Our target is a DUF6894 domain-containing protein from Bradyrhizobium: MRFYFDYQDSAGIILDDQGEELSDLAAARDAAMRYLAEGIRDHSPSGLTDKLSVFVRTRDVPIMTVSATIEVTAATPSGIDRKLS

Our starting binder is an antibody Fv: VH: QVQLVQSGAEVKKPGASVKVSCKASGYTSPNDLIHWVRQAPGQGLEWMGRIILVSPVRKYAPRLQDRVTMTRDTSTSTVYMELSSLRSEDTAVYYCARNGEERSSNAKYWGQGTTVTVSS VL: DVVMTQSPLSLPVTLGQPASISCKSSQSLVDDDGDIYLNWFQQRPGQSPRRLIYEASKRSSGVPDRFSGSGSGTDFTLKISRVEAEDVGVYYCMQSPATPYTFGQGTRLEIK

The predicted pose of the binder on its target:
Amino acid sequence: MRFYFDYQDSAGIILDDQGEELSDLAAARDAAMRYLAEGIRDHSPSGLTDKLSVFVRTRDVPIMTVSATIEVTAATPSGIDRKLS
Amino acid sequence: QVQLVQSGAEVKKPGASVKVSCKASGYTSPNDLIHWVRQAPGQGLEWMGRIILVSPVRKYAPRLQDRVTMTRDTSTSTVYMELSSLRSEDTAVYYCARNGEERSSNAKYWGQGTTVTVSS
Amino acid sequence: DVVMTQSPLSLPVTLGQPASISCKSSQSLVDDDGDIYLNWFQQRPGQSPRRLIYEASKRSSGVPDRFSGSGSGTDFTLKISRVEAEDVGVYYCMQSPATPYTFGQGTRLEIK
């Protein structure tokens, strides 16, 4: 079965026009998790919270989504919010 | 139109690493998939892996996955292939190749090749 | 891994005569939607590979119409209707439904 792995971050969505032949849904989930992990490793934060997603589909049918949320929280004095310093 | 320009030839000793660059220009699609393919002297073509320029999605040939790393710099439209723990068998011309716009697309545009020589 | 087997590995041809190269895969290269993941490449002496055919039968832009591809499933053929001197080189088939992507061993076309 051929699965397609679309990648989304704060910059937008990049559609997979190649696809990948895999044996089953478990293989597709494992591939999607690997791609998500690569996205986390490569991620350059644009703000304090970012969400990364990999959408798994056949050519026309959505199958599953794997996602991660990245949060950067600065330690601040009580009641004062600051960007990272 | 579309061009892929690779970094220059390299001579390395066994055990070293090499990092080859591939700069894409004349861009026709933001979702470009870049392959790395190598060819040992007098031998056929070996696919090493693929990476998408604007996405972290990448895949390595299992035979090389412990030694190959592919990275990207979207600001310069450049991808890199790094091969570590070099052996004499890694002596080859290394090509980058970009998919075309077609469905079922495959290595339509090729770089000029980068010769890597590993000798003691 | 999908194994790609080319024949012949050496192909001496007289100028102006036809040439035919076979490529066989260890599994089907056709998906459920009927898309065919077989490509043909030409590598002239001292040059980078050049894509000739995609989707088994479609010529890439700028490829002369004397080159044609055919086949489905596991059996594919590249044909040159009239061989010219510039056709000297090595020809490779490549499968791309499954990673690792794999090439045939290559067919060396020479003018005899």

None of these binders has been made or tested, so every structure and every effect on binding is a prediction. Numbering runs sequentially along each chain. Binder residues carry HC for the heavy chain or LC for the light chain, and residues with neither label are the target's.

Let's walk across the site. On one side, a target helix presents Y35, E38, G39 and D42 to CDR-H2, with Y7 and I14 close by. In the middle, the heavy chain meets Q18 and E20. On the other side, the light chain contacts R2 and E21 and sets three aspartates around R59. We compare each variant with the incumbent, the best design so far, which for now is the starting Fv.

Introducing HC P56L decreases predicted affinity for the target. This CDR-H2 proline rests against Y7, E38, G39 and D42, whereas the leucine variant cannot be placed on the target with confidence. A compact ring may suit the helix surface at G39 better than a longer, branched side chain.

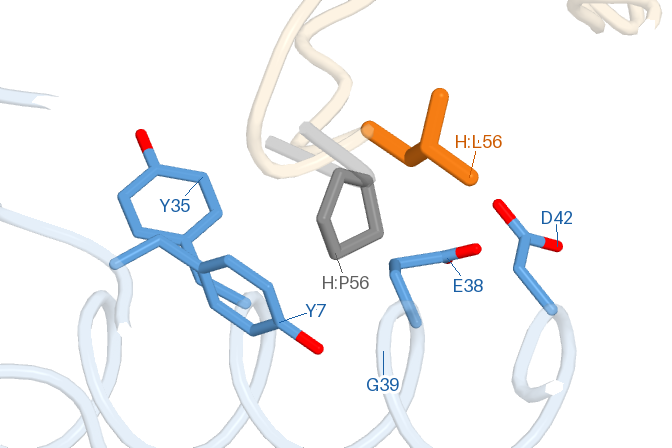
HC P56L is laid onto the earlier design's pose near Y7, E38, G39 and D42, with the old side chain gray, the new one orange and target residues blue. Only one of the repeated predictions is pictured each time, with dashes for its possible hydrogen bonds; the text goes by what most predictions agree on, which may be fewer bonds.

For HC S105F, the predicted outcome is a loss of affinity. The serine, in CDR-H3, only grazes Q18, and with phenylalanine no reliable complex emerges. Perhaps there is too little room here for an aromatic ring.

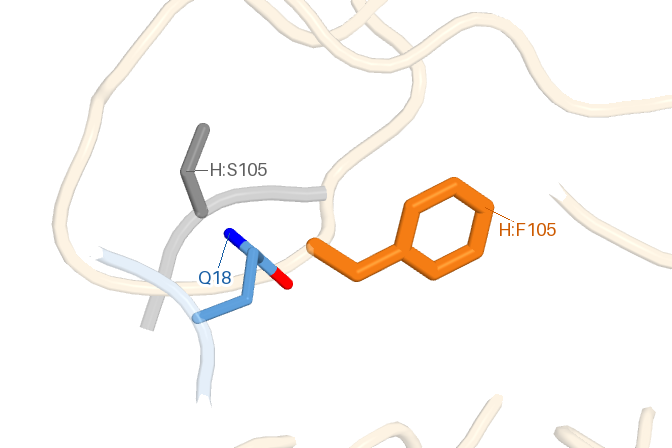
HC S105F is shown beside target Q18.

The verdict on LC D31Y is that it destabilizes the modelled binding. This CDR-L1 aspartate forms a salt bridge with R59. The variant's pose is uncertain, but a neutral tyrosine cannot supply that charge pairing, which plausibly contributes to the loss.

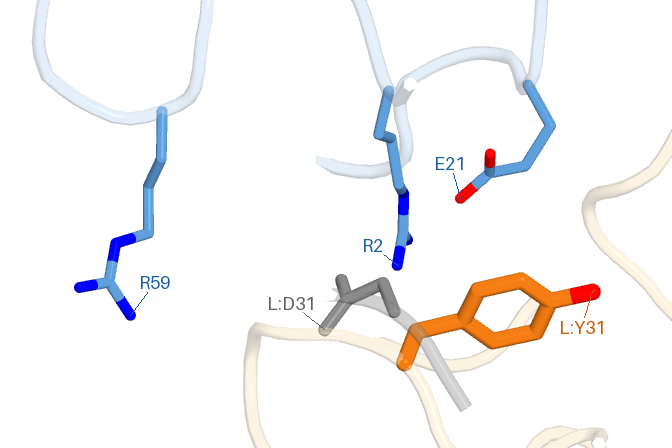
LC D31Y appears with target R2, E21 and R59.

According to the structural model, HC R103F/LC D33S decreases binding. Both original residues lie against R59: HC R103, in CDR-H3, brings a like charge close, while LC D33, in CDR-L1, makes a salt bridge. The pair thus removes a possible repulsion along with an attraction. No dependable pose results, and we cannot divide the blame between the edits.

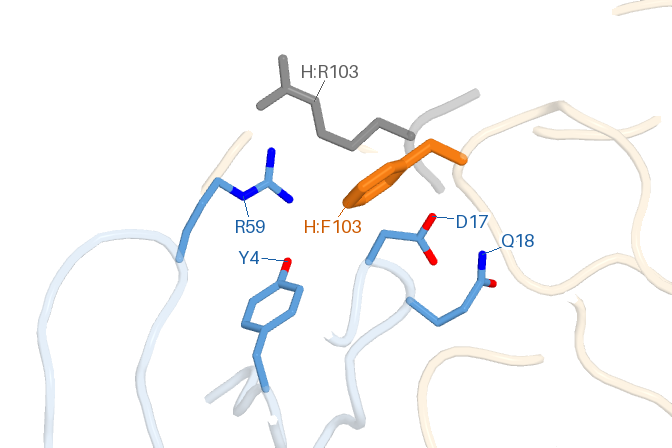
HC R103F is drawn with target Y4, D17, Q18 and R59.

The computed outcome of LC P97E/LC Y101T is a loss of binding. In CDR-L3, the proline's backbone hydrogen-bonds to R2 and to the backbone of E21, while the tyrosine brushes Q18. The variant has no trustworthy placement. An acid next to E21 could be unwelcome, but so could the loss of the tyrosine ring.

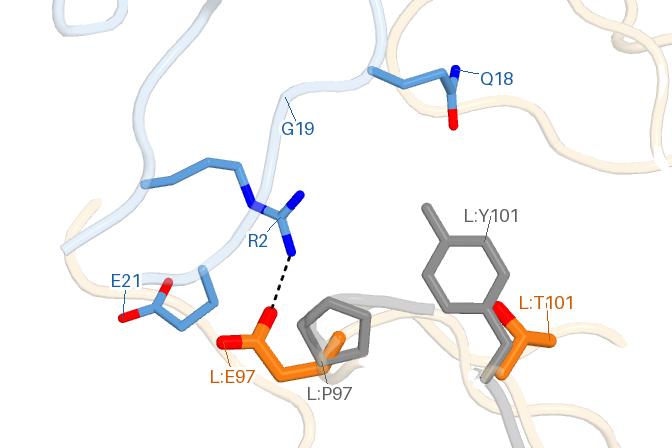
LC P97E/LC Y101T is shown with target R2, Q18, G19 and E21.

It seems from the prediction that HC R103W binds less strongly than the incumbent. Here the arginine beside R59 changes alone, and the pose again becomes uncertain. Removing a like charge is apparently not enough, at least when a bulky indole takes its place.

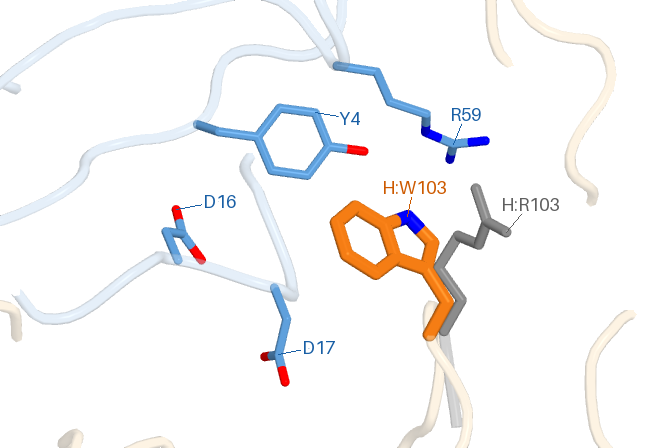
HC R103W appears among target Y4, D16, D17 and R59.

Introducing HC R103G lowers predicted affinity. Glycine removes the side chain that leans on R59, and no convincing complex forms. Since both the largest and smallest replacements lose, bulk alone is an unlikely explanation. The arginine may contribute useful packing or help shape its loop.

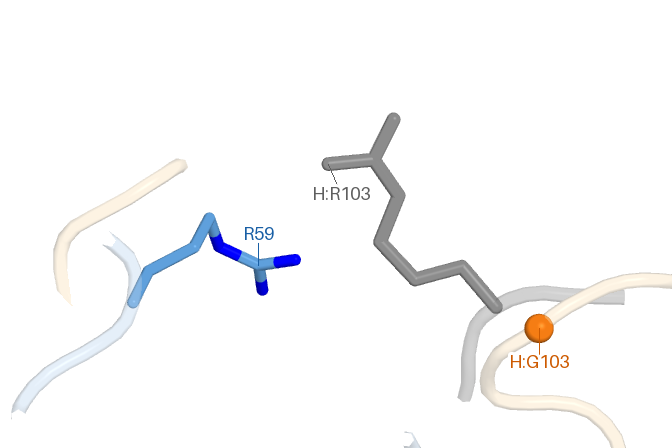
HC R103G is laid onto the earlier design's pose beside target R59.

For HC N31W, the prediction is a loss of affinity. This CDR-H1 asparagine hydrogen-bonds to the backbone of L15. With tryptophan, the binder's position is too uncertain to read contacts from, though a small polar residue may simply fit this target loop better.

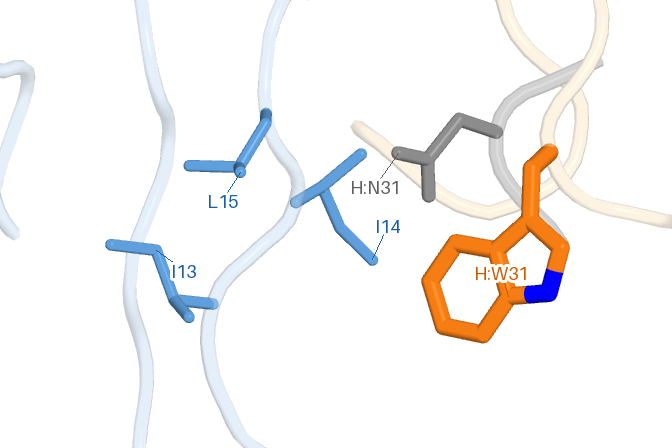
HC N31W is shown with target I13, I14 and L15.

The verdict on LC P97F is a large stabilization of predicted binding. The backbone hydrogen bond to R2 survives, while the one to E21 gives way to packing against that residue. The ring may cover the nonpolar stretch of the glutamate side chain, and releasing proline's constraint may also help CDR-L3 settle. This variant becomes the incumbent, and we carry LC F97 forward.

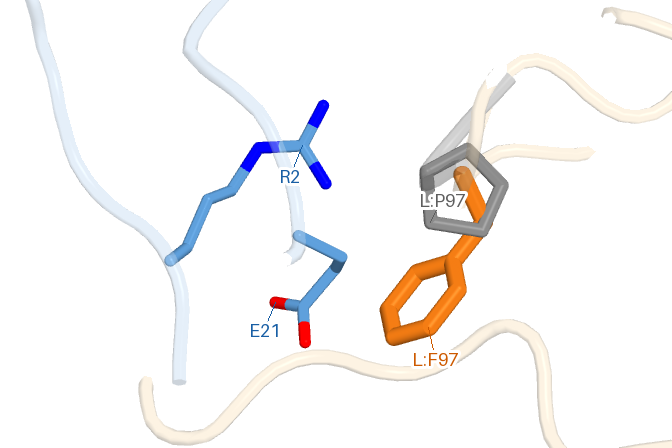
LC P97F is drawn beside target R2 and E21.

According to the model, LC Y37E sharply decreases binding. The CDR-L1 tyrosine both hydrogen-bonds to R2 and lies against it, whereas glutamate holds no lasting contact with the target. The HC R50 salt bridge to E20 and the HC N99 hydrogen bond to Q18 also disappear. You might expect an acid to suit an arginine, but the tyrosine's reach and flat surface seem to matter more here.

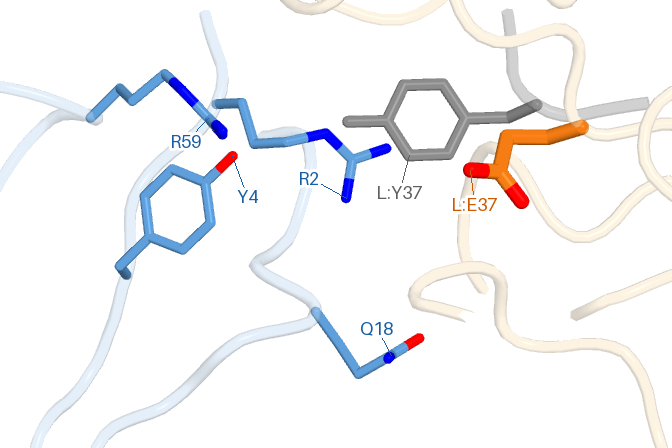
LC Y37E appears with target R2, Y4, Q18 and R59.

The predicted outcome of HC R103Y/LC F97K is a loss of binding. The new tyrosine gives up the arginine's contact with R59 and only skims D17 and Q18. The lysine keeps both the backbone bond to R2 and the packing on E21, but gains no salt bridge despite its charge. Either edit could be responsible.

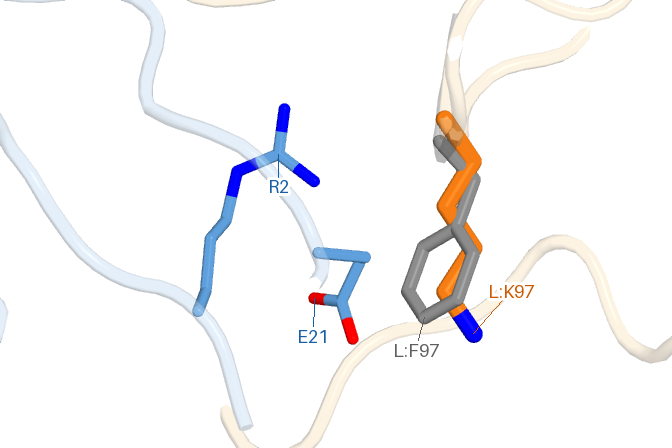
LC F97K is shown beside target R2 and E21.

In the model, LC D31L seems to bind less strongly than the incumbent. Leucine trades the salt bridge with R59 for packing against R2. Nearby, LC D33 stops packing on R59 and LC Y37 loses its hydrogen bond to R2. As with tyrosine at this position, a neutral side chain appears to be a poor substitute for the acid.

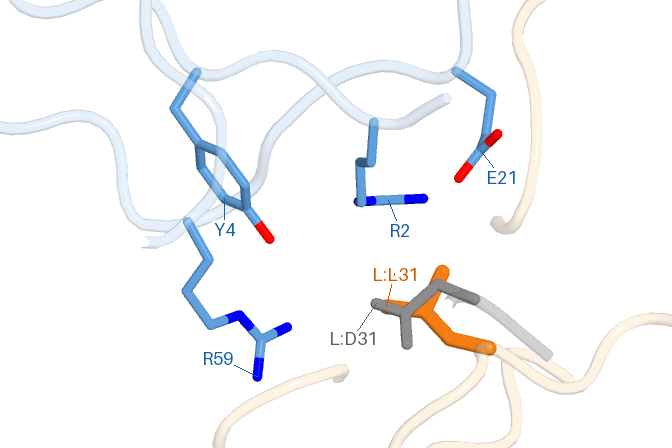
LC D31L is drawn with target R2, Y4, E21 and R59.

Introducing LC D31R greatly decreases predicted affinity. The bridge to R59 is gone, and the new arginine presses against R2, positive against positive. HC R103 is no longer close to R59, but the heavy chain also loses the HC R50 bridge to E20 and the HC N99 bond to Q18. Taken together, the replacements suggest that removing this negative charge is costly and reversing it costlier still.

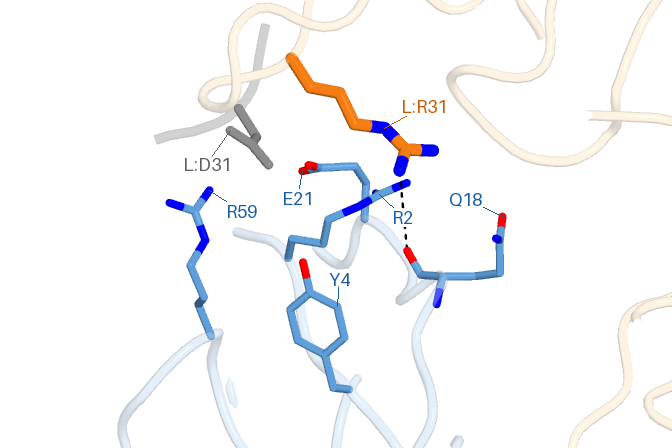
LC D31R appears among target R2, Y4, Q18, E21 and R59.

For HC N31W, now on the LC F97 background, the predicted outcome is again a loss of affinity. In this incumbent the asparagine makes only glancing contact with I14, L15 and D17, while tryptophan packs against L15 and D17. The added contact brings no benefit, and the contacts alone do not tell us why.

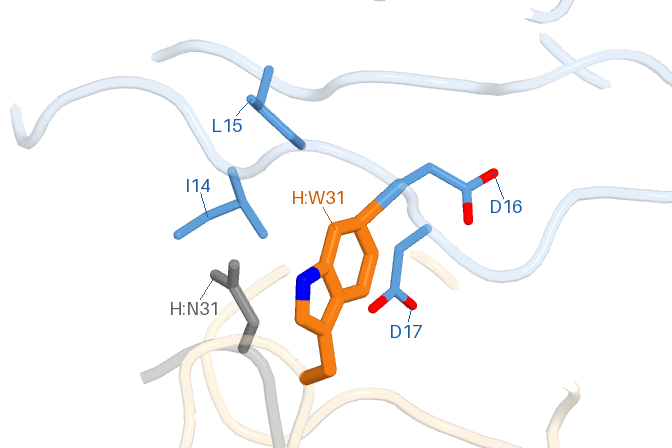
HC N31W is shown with target I14, L15, D16 and D17.

The verdict on HC S55D/HC P56S is that it strongly destabilizes modelled binding. HC S55 lightly touches Y7 and I14, and HC P56 sits against Y7 and the helix. Once both change, no reliable pose remains. A charge beside nonpolar residues and an acidic helix could hurt, as could losing the proline, which would agree with HC P56L.

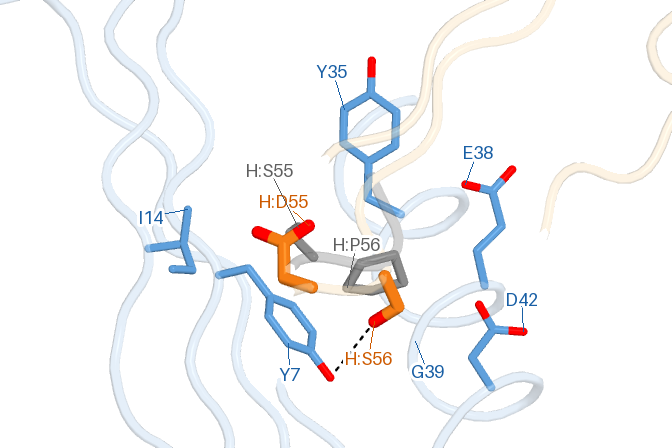
HC S55D/HC P56S is drawn with target Y7, I14, Y35, E38, G39 and D42.

According to the model, HC K59R leaves binding essentially unaffected. Lysine and arginine at this CDR-H2 position both form a salt bridge with E20, and both sit near the like charge of R34. The same charge appears to do the same job, and the incumbent keeps its lysine.

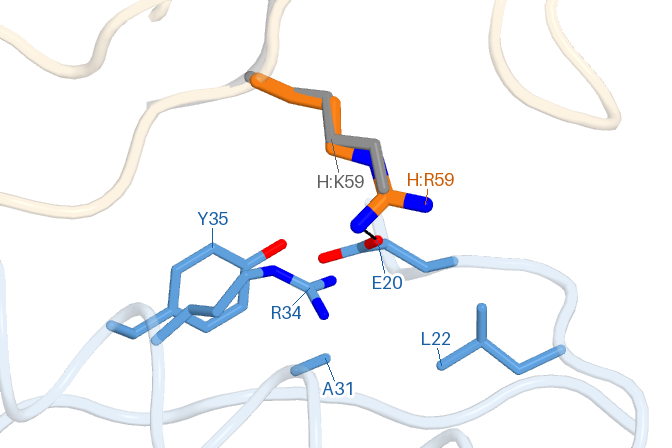
HC K59R appears with target E20, L22, A31, R34 and Y35.

The computed outcome of HC N106V/LC S96D is a gain in binding. In CDR-L3, a serine that just brushes R2 and Q18 becomes an aspartate that hydrogen-bonds to Q18 through both backbone and side chain. In CDR-H3, valine gives up the asparagine's faint touch on Q18, and HC N99 loses its bond to that residue. A carboxylate is a good partner for a glutamine amide, but neither edit is tried alone, so the credit belongs to the pair. Both enter the incumbent.

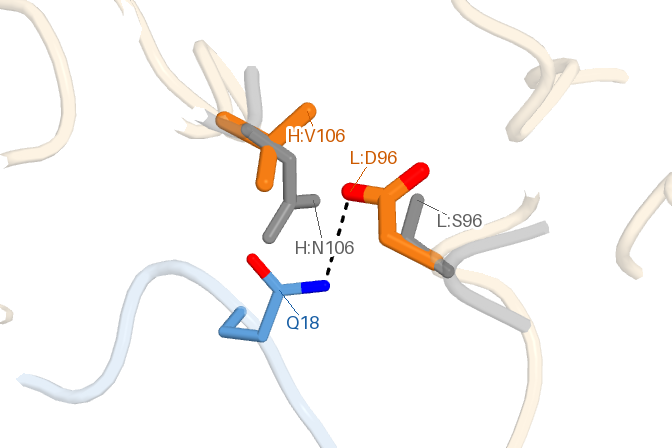
HC N106V/LC S96D is shown around target Q18.

It seems from the prediction that HC V54G binds more strongly than the incumbent. The CDR-H2 valine packs against I14, while glycine scarcely reaches I14 or Y7. Elsewhere, HC P30 now packs on I14, HC K59 packs on E20, and HC N99 regains its bond to Q18. In exchange, HC N31 loses packing on D17 and HC R50 loses its bridge to E20. Removing the branched side chain may let neighbouring loops seat more comfortably. We keep this edit.

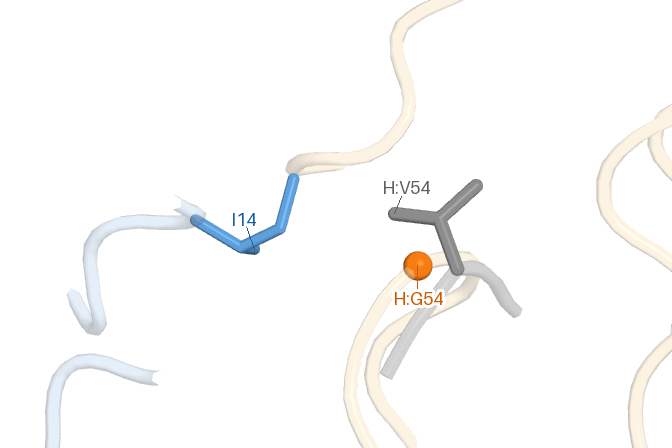
HC V54G is drawn beside target I14.

The best design overall therefore carries HC V54G/HC N106V/LC S96D/LC P97F. It has a confidently modelled interface and is predicted to bind far better than the start.

Here is its sequence: VH: QVQLVQSGAEVKKPGASVKVSCKASGYTSPNDLIHWVRQAPGQGLEWMGRIILGSPVRKYAPRLQDRVTMTRDTSTSTVYMELSSLRSEDTAVYYCARNGEERSSVAKYWGQGTTVTVSS VL: DVVMTQSPLSLPVTLGQPASISCKSSQSLVDDDGDIYLNWFQQRPGQSPRRLIYEASKRSSGVPDRFSGSGSGTDFTLKISRVEAEDVGVYYCMQDFATPYTFGQGTRLEIK

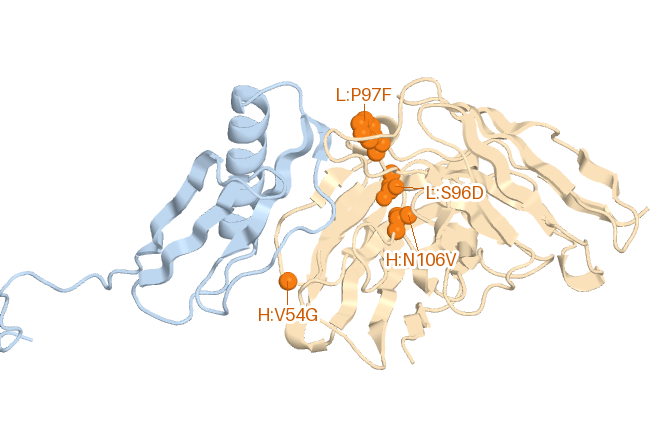
The whole final complex shows the target in pale blue and the binder in pale orange, with side chains that differ from the start as orange spheres.

So what does this target want? Around R2 and R59, the predictions favor acids and aromatics in particular places. LC D31, LC D33 and LC D35 pair with R59, LC Y37 offers R2 a ring and a hydrogen bond, and LC F97 lies against E21 while its backbone holds R2. In the middle, they favor hydrogen-bonding partners for Q18, supplied by LC D96, LC Y101 and HC N99, with HC L33 packing alongside. Remember that LC D96 is supported only together with HC V106. For E20, either lysine or arginine serves at HC position 59.

Toward the helix, the favored surface is compact: glycine at HC position 54, HC P30 and HC S55 against I14, HC P56 against Y7, E38 and G39, and HC V57 against Y35. Positive charges complete it, with HC R58 bridging to E38 and D42 and the framework residue HC R72 to D42. Several of these positions are never varied, so their roles rest on modelled contacts alone.

The predictions argue against neutralizing or reversing LC D31, swapping LC Y37 for an acid, replacing HC P56, or putting large aromatics at HC positions 31 and 105. They also favor leaving HC R103 in place, despite its like charge beside the target's R59.